# Substitutions in a minibinder against archaeal ribosomal protein eS6

The target is the archaeal small ribosomal subunit protein eS6.

Target sequence: MPKASVVKIVVSDPKSGKAIQIETKEPQWLYGKKIGDTIDGSKIGLDGYELKITGGSDIAGFPMRKEVEGAVRKKIWWWVDKRMRVKKTVYGNTISDEIVQVNTVIVKYGEKPFEEIYNEFKSNKQ

Starting binder sequence: DDEFFEDLFDVMLALLLTMYARGEDEDEIERLLRELYRLRRRGYRDDRDARRLFREIFRFWERFQQ

Computed backbone of the complex, before any changes:
Amino acid sequence: MPKASVVKIVVSDPKSGKAIQIETKEPQWLYGKKIGDTIDGSKIGLDGYELKITGGSDIAGFPMRKEVEGAVRKKIWWWVDKRMRVKKTVYGNTISDEIVQVNTVIVKYGEKPFEEIYNEFKSNKQ
Amino acid sequence: DDEFFEDLFDVMLALLLTMYARGEDEDEIERLLRELYRLRRRGYRDDRDARRLFREIFRFWERFQQ
């Protein structure tokens, strides 16, 4: 049974609202990190950038939630709007080998402008 | 109400970025991402705008799960 051997790291830029994704094929350096932790962008080729983990998704597609401690699945009440809630399975706040996607936001910019990185990403993806 | 909207912001961001990684509707998801960040910067001053955006994102997510 393959645990996640490749993790997609989504990097979003709050200034422009643009995002890229970068795969890491040896994701062990992410294990144990939590929502709210800062990671070094140099680990994924974004020298000088610092990224804050905002969430992610596990191999079953369940989203990570910051208020659930650990690398566990848990059913929580999830508000769809103020008048409606449903009970949904989520993953806890800690990255494990079950996580296939890690979402981040830029909190420190490197020398290479993000617009340039984004344009390179779009060119390669096409 | 600010606490409620901040919790929903975190959820909506997670949904948008998850859908973005799938590669479908990227332009529309990027538009929604820009709107979501703009909403947070304004501090949720207009509840109707916040609710409208969150419903739109959730509708995208519902289609994503089909």

All structures and outcomes described here are computed predictions, plausible but not verified by measurement.

## The rim of the interface

Trial 1 changes Phe5 to Asp in helix 1 of the starting design, which is the initial reference, and is predicted to be tolerated. Neither side chain stays in contact with the target. A salt bridge appears between binder Arg55 and target Asp81 without evident benefit, and the reference is unchanged.

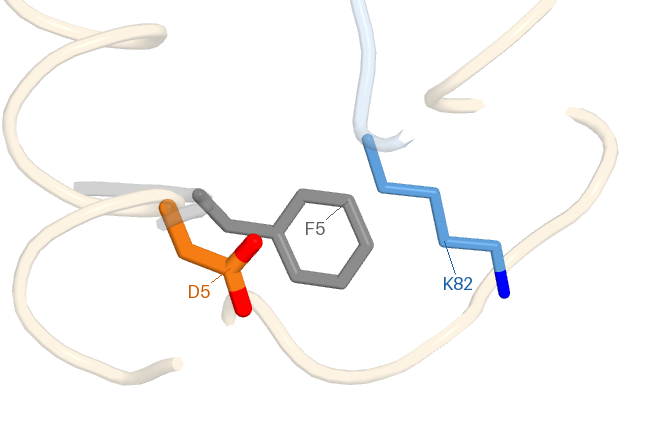
Phe5 to Asp near target Lys82, with the old side chain in gray, the new one in orange and the target in blue. These views use one predicted model apiece and draw its polar contacts as dashes; only those that persist from model to model count as bonds in the text.

Trial 2, Phe58 to Arg in helix 3, leaves predicted binding about the same. The phenyl ring rests against target Val80, whereas arginine only grazes it, suggesting that this hydrophobic contact contributes little. Phe58 stays.

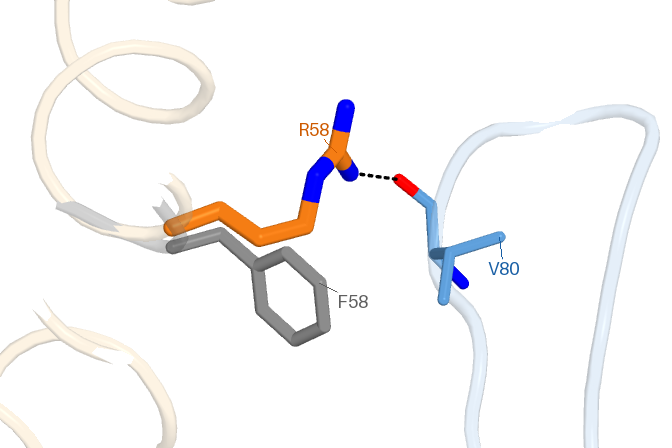
Phe58 to Arg beside target Val80.

In trial 3, Glu26 to Asn in helix 2 is predicted to be neutral. Salt bridges to target Lys122 and Lys125 give way to a glancing contact with Lys125, while binder Tyr20 gains contact with target Val10. The ion pairs may be worth little, as is common where water competes for the charges. Glu26 is retained.

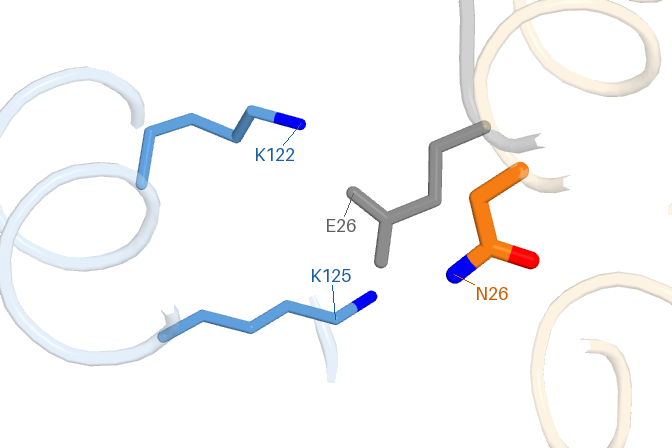
Glu26 to Asn with target Lys122 and Lys125.

Trial 4 changes Arg51 to Pro in helix 3, with no clear predicted gain or loss. Neither residue engages the target steadily, which may explain the indifference despite proline's tendency to disrupt helices. The substitution is not carried forward.

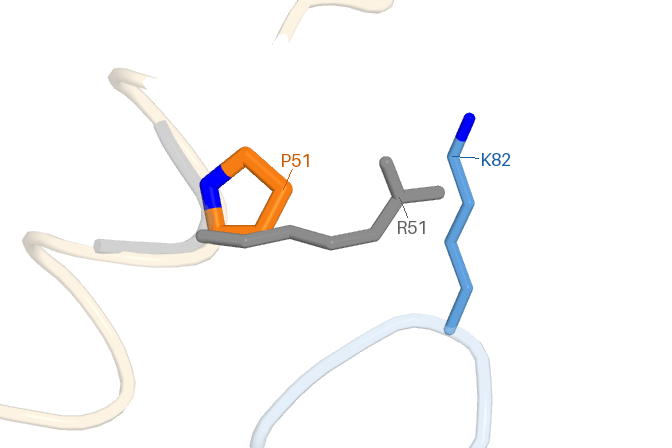
Arg51 to Pro near target Lys82.

## Contacts along binder helices 1 and 2

In trial 5, Tyr37 to Glu in helix 2 is predicted to diminish binding. Tyrosine hydrogen-bonds to target Ser12 and lies against Pro14 and Val105, whereas the variant cannot be placed reliably on the target. A carboxylate is probably a poor match for this partly nonpolar patch, and Tyr37 stays.

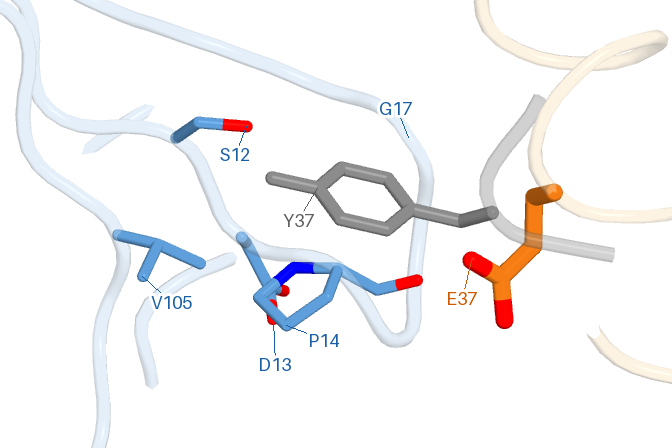
Tyr37 to Glu among target Ser12, Pro14 and Val105.

Trial 6, Asp7 to Tyr in helix 1, is predicted to boost binding. Aspartate has no lasting partner, but tyrosine leans on target Trp79 and hydrogen-bonds to its backbone. Binder Leu8 and Tyr20 also gain contacts with target Val80 and Gln21, respectively, while binder Val11 and Leu13 lose theirs with target Arg65 and Thr54. The benefit may come from the longer reach of the ring, or from removing a negative charge near target Glu67. This variant becomes the reference.

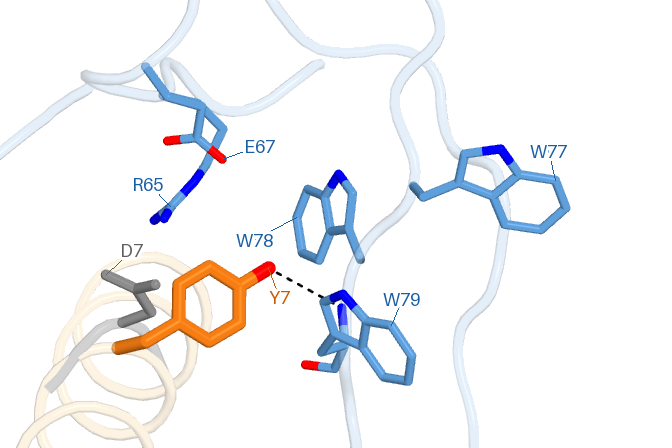
Asp7 to Tyr with target Arg65, Glu67, Trp77, Trp78 and Trp79.

Trial 7 changes Tyr20 to His in helix 1 and is predicted to be tolerated. Tyrosine lies across target Val10, Ala19, Ile20 and Gln21 and hydrogen-bonds to the Ala19 backbone. Histidine covers less surface but keeps the Ala19 interactions and adds hydrogen bonding to Gln21, while binder Leu13 regains target Thr54. These changes plausibly offset one another, and the reference keeps Tyr20.

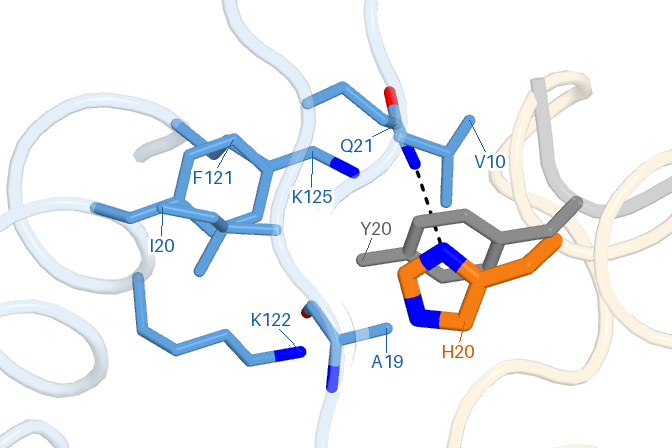
Tyr20 to His beside target Val10, Ala19, Ile20 and Gln21.

With Asp10 to Gln in helix 1, trial 8 gives weaker predicted binding. The salt bridge to target Lys66 disappears, and glutamine finds no stable replacement. Binder Tyr7 also moves its hydrogen bond from target Trp79 to Arg65, and binder Tyr20 leaves target Gln21. The lost charge pairing is a likely cause, and Asp10 is retained.

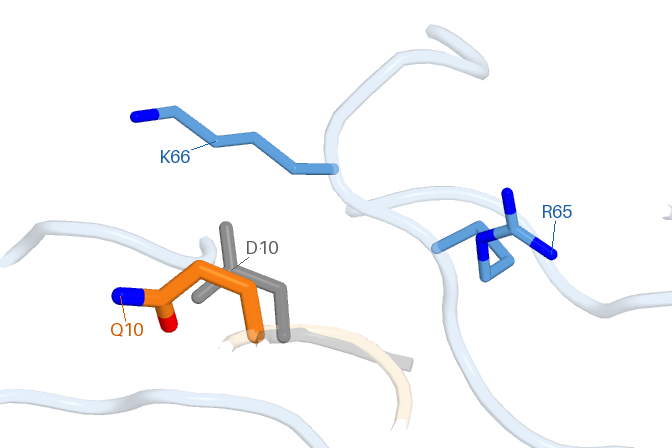
Asp10 to Gln with target Arg65 and Lys66.

Trial 9, Leu33 to Phe in helix 2, is predicted to be damaging. Leucine sits against target Gly17, while the binding geometry of the variant is uncertain. Contact with glycine means a close approach to the backbone, which may leave no room for a rigid aromatic ring. Leu33 stays.

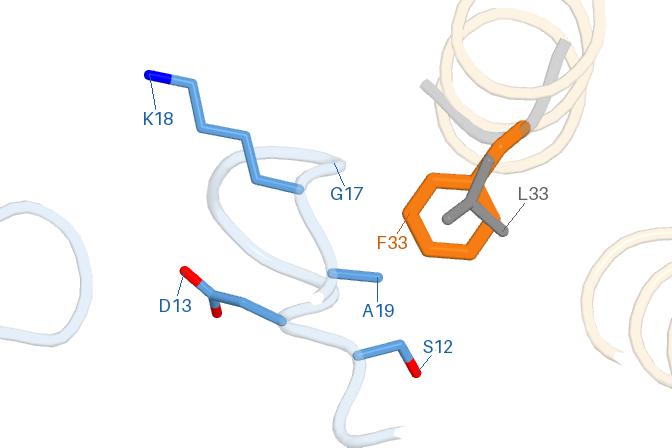
Leu33 to Phe near target Gly17, Lys18 and Ala19.

## Binder helix 3 and target Val80

Trial 10 changes Phe58 to Tyr, and predicted binding is essentially unchanged. Either ring contacts target Val80, and the added hydroxyl finds no steady partner. Elsewhere, binder Tyr20 loses contact with target Gln21. Together with the arginine variant, this suggests that position 58 is permissive. The reference keeps Phe58.

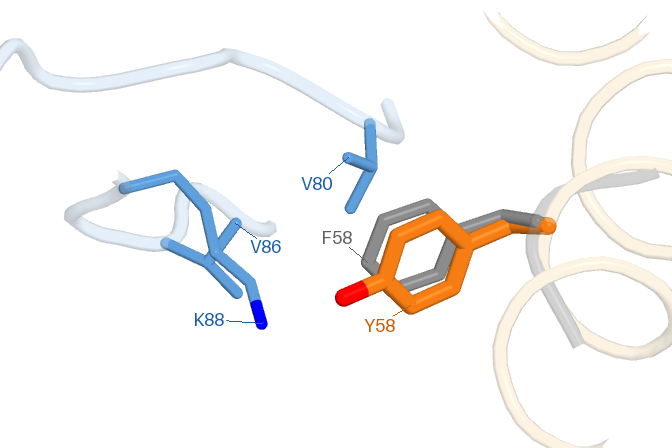
Phe58 to Tyr with target Val80, Val86 and Lys88.

## The target's loops and strands

In trial 11, Asp10 to Asn is a predicted loss. Asparagine is close to aspartate in size but cannot form the salt bridge to target Lys66, and it holds no other contact. Binder Tyr7 and Tyr20 shift as they do with glutamine, and binder Phe58 gains target Trp78. The agreement between the neutral amides points to charge as the useful property, and Asp10 stays.

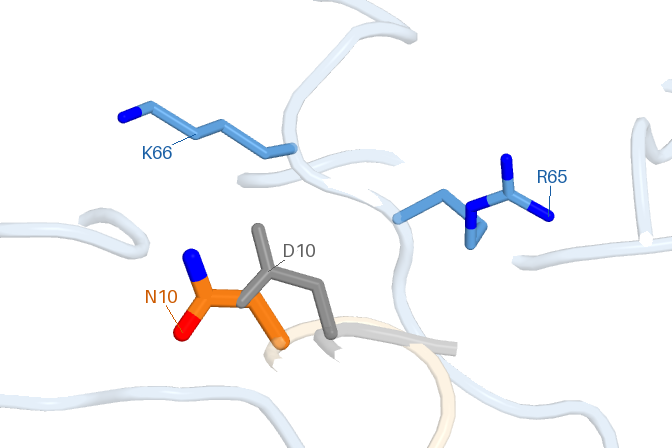
Asp10 to Asn with target Arg65 and Lys66.

Trial 12, Tyr37 to Leu, is predicted to diminish binding sharply. The reference has tyrosine's hydrogen bond to target Ser12 and ring contacts with Pro14 and Val105, but no dependable arrangement emerges for the variant. Since neither leucine nor glutamate can stand in, the site appears to favor a broad ring combined with a polar tip. Tyr37 is retained.

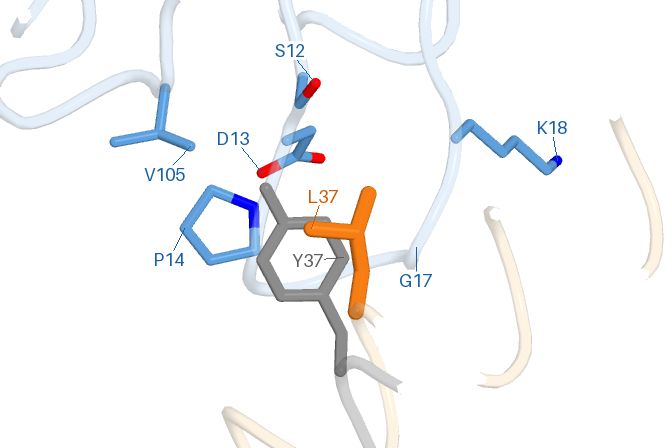
Tyr37 to Leu among target Ser12, Pro14 and Val105.

Trial 13 changes Tyr20 to Glu, and predicted binding is much weaker. The variant's placement is too uncertain to assign contacts. Tyrosine and histidine can each lay a ring against target Ala19 and donate a hydrogen bond to its backbone. Charged glutamate can do neither, which may account for the loss, and the reference keeps Tyr20.

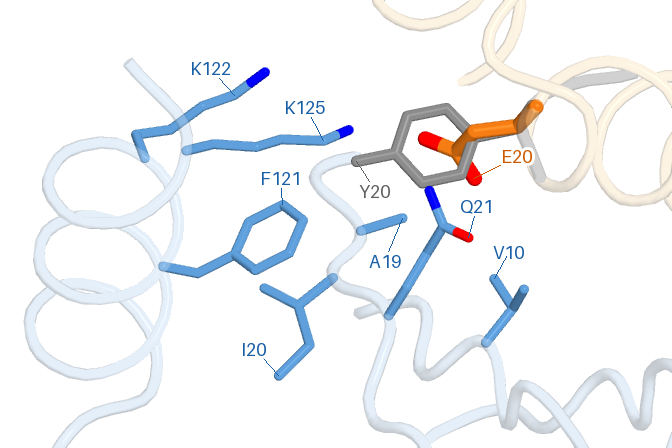
Tyr20 to Glu, overlaid on the reference pose, with target Val10, Ala19, Ile20 and Gln21.

In trial 14, Ala21 to Gly in helix 1 is predicted to be advantageous. The backbone hydrogen bond to target Lys8 persists, while alanine's contact with target Gln101 is lost. The contacts do not explain the gain, although removing the methyl group might ease a tight fit. The variant, carrying Tyr7 and Gly21, becomes the reference.

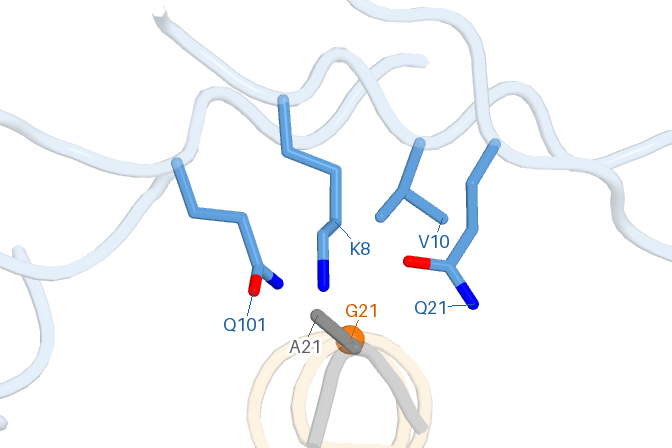
Ala21 to Gly with target Lys8, Val10, Gln21 and Gln101.

Trial 15, Ala14 to Asn in helix 1, gives a large predicted gain. Alanine only brushes target Arg65 and Asn103. Asparagine settles against target Gly55, hydrogen-bonds to the backbones of Gly56 and Met64, and bonds to Asn103 through both its own backbone and its side chain. An amide can donate and accept hydrogen bonds, so it probably satisfies polar groups that a methyl cannot.

Nearby, binder Val11 and Leu15 gain contacts with target Arg65 and Pro63, respectively. Binder Tyr7 trades its hydrogen bond to target Trp79 for one to Arg65, and binder Tyr20 draws away from target Val10 and Gln21. Asn14 joins the reference.

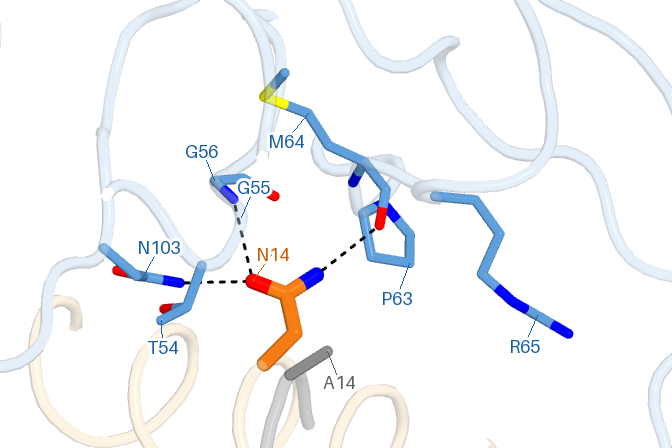
Ala14 to Asn among target Gly55, Gly56, Met64, Arg65 and Asn103.

## A binder loop and the start of helix 1

Trial 16 changes Arg45 to Ala and is predicted to be neutral. This loop position has no persistent contact with the target in either form, consistent with the lack of effect. Arg45 stays.

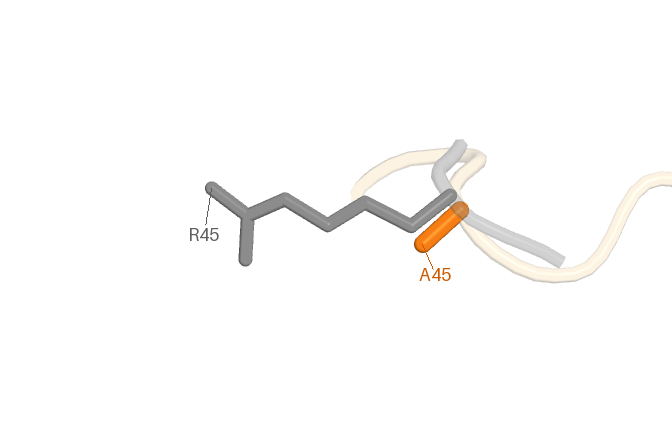
Arg45 to Ala, with no target residue close enough to be drawn.

In trial 17, Tyr7 to Arg is predicted to be tolerated. Tyrosine, which now hydrogen-bonds to target Arg65 and Glu67, is replaced by a side chain that forms a salt bridge with Glu67. One long, polar-tipped residue apparently serves as well as the other, so a ring seems unnecessary in this background. The reference keeps Tyr7.

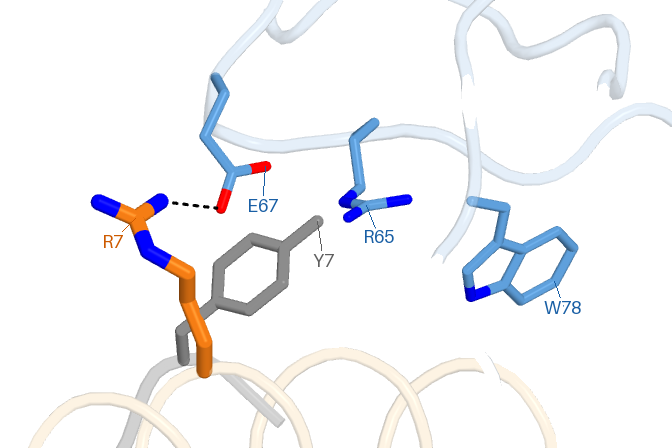
Tyr7 to Arg with target Arg65, Glu67 and Trp78.

## The interface as a whole

The best design combines Asp7 to Tyr, Ala14 to Asn and Ala21 to Gly. Its predicted binding is much stronger than that of the starting design, and its interface is modelled with confidence.

Final binder sequence: DDEFFEYLFDVMLNLLLTMYGRGEDEDEIERLLRELYRLRRRGYRDDRDARRLFREIFRFWERFQQ

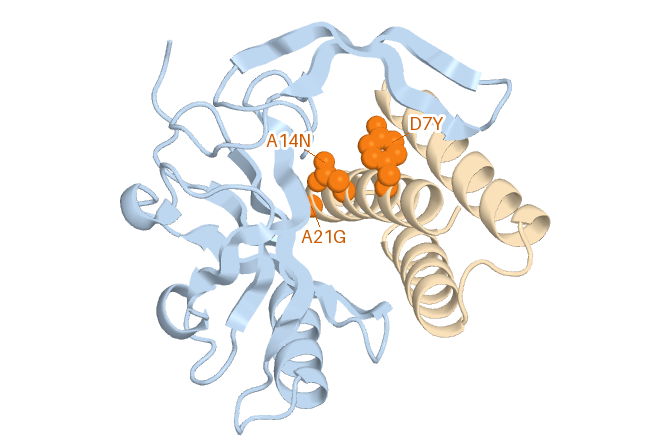
The final complex, with the target in pale blue, the binder in pale orange and the substituted positions 7, 14 and 21 as orange spheres.

The predictions favor a binder whose helix 1 meets the target's backbone with well-placed hydrogen bonds, above all from asparagine at position 14. They also favor glycine over alanine at 21, a long side chain with a polar tip at 7 (tyrosine or arginine), and a hydrogen-bonding ring at 20 (tyrosine or histidine). Aspartate is preferred to neutral amides at 10, although its salt bridge with target Lys66 is not among the final design's steady contacts. Binder Val11, Leu13, Leu15 and Leu17 supply nonpolar contacts, but their individual contributions are untested.

On helix 2, the predictions favor leucine at 33, against target Gly17, and tyrosine at 37, spanning target Ser12, Pro14 and Val105. Binder positions 5, 26, 45, 51 and 58 accept the substitutions tried. The changes to avoid, according to the predictions, are removing the charge at 10, placing glutamate at 20, enlarging 33 to phenylalanine, and exchanging the tyrosine at 37 for glutamate or leucine.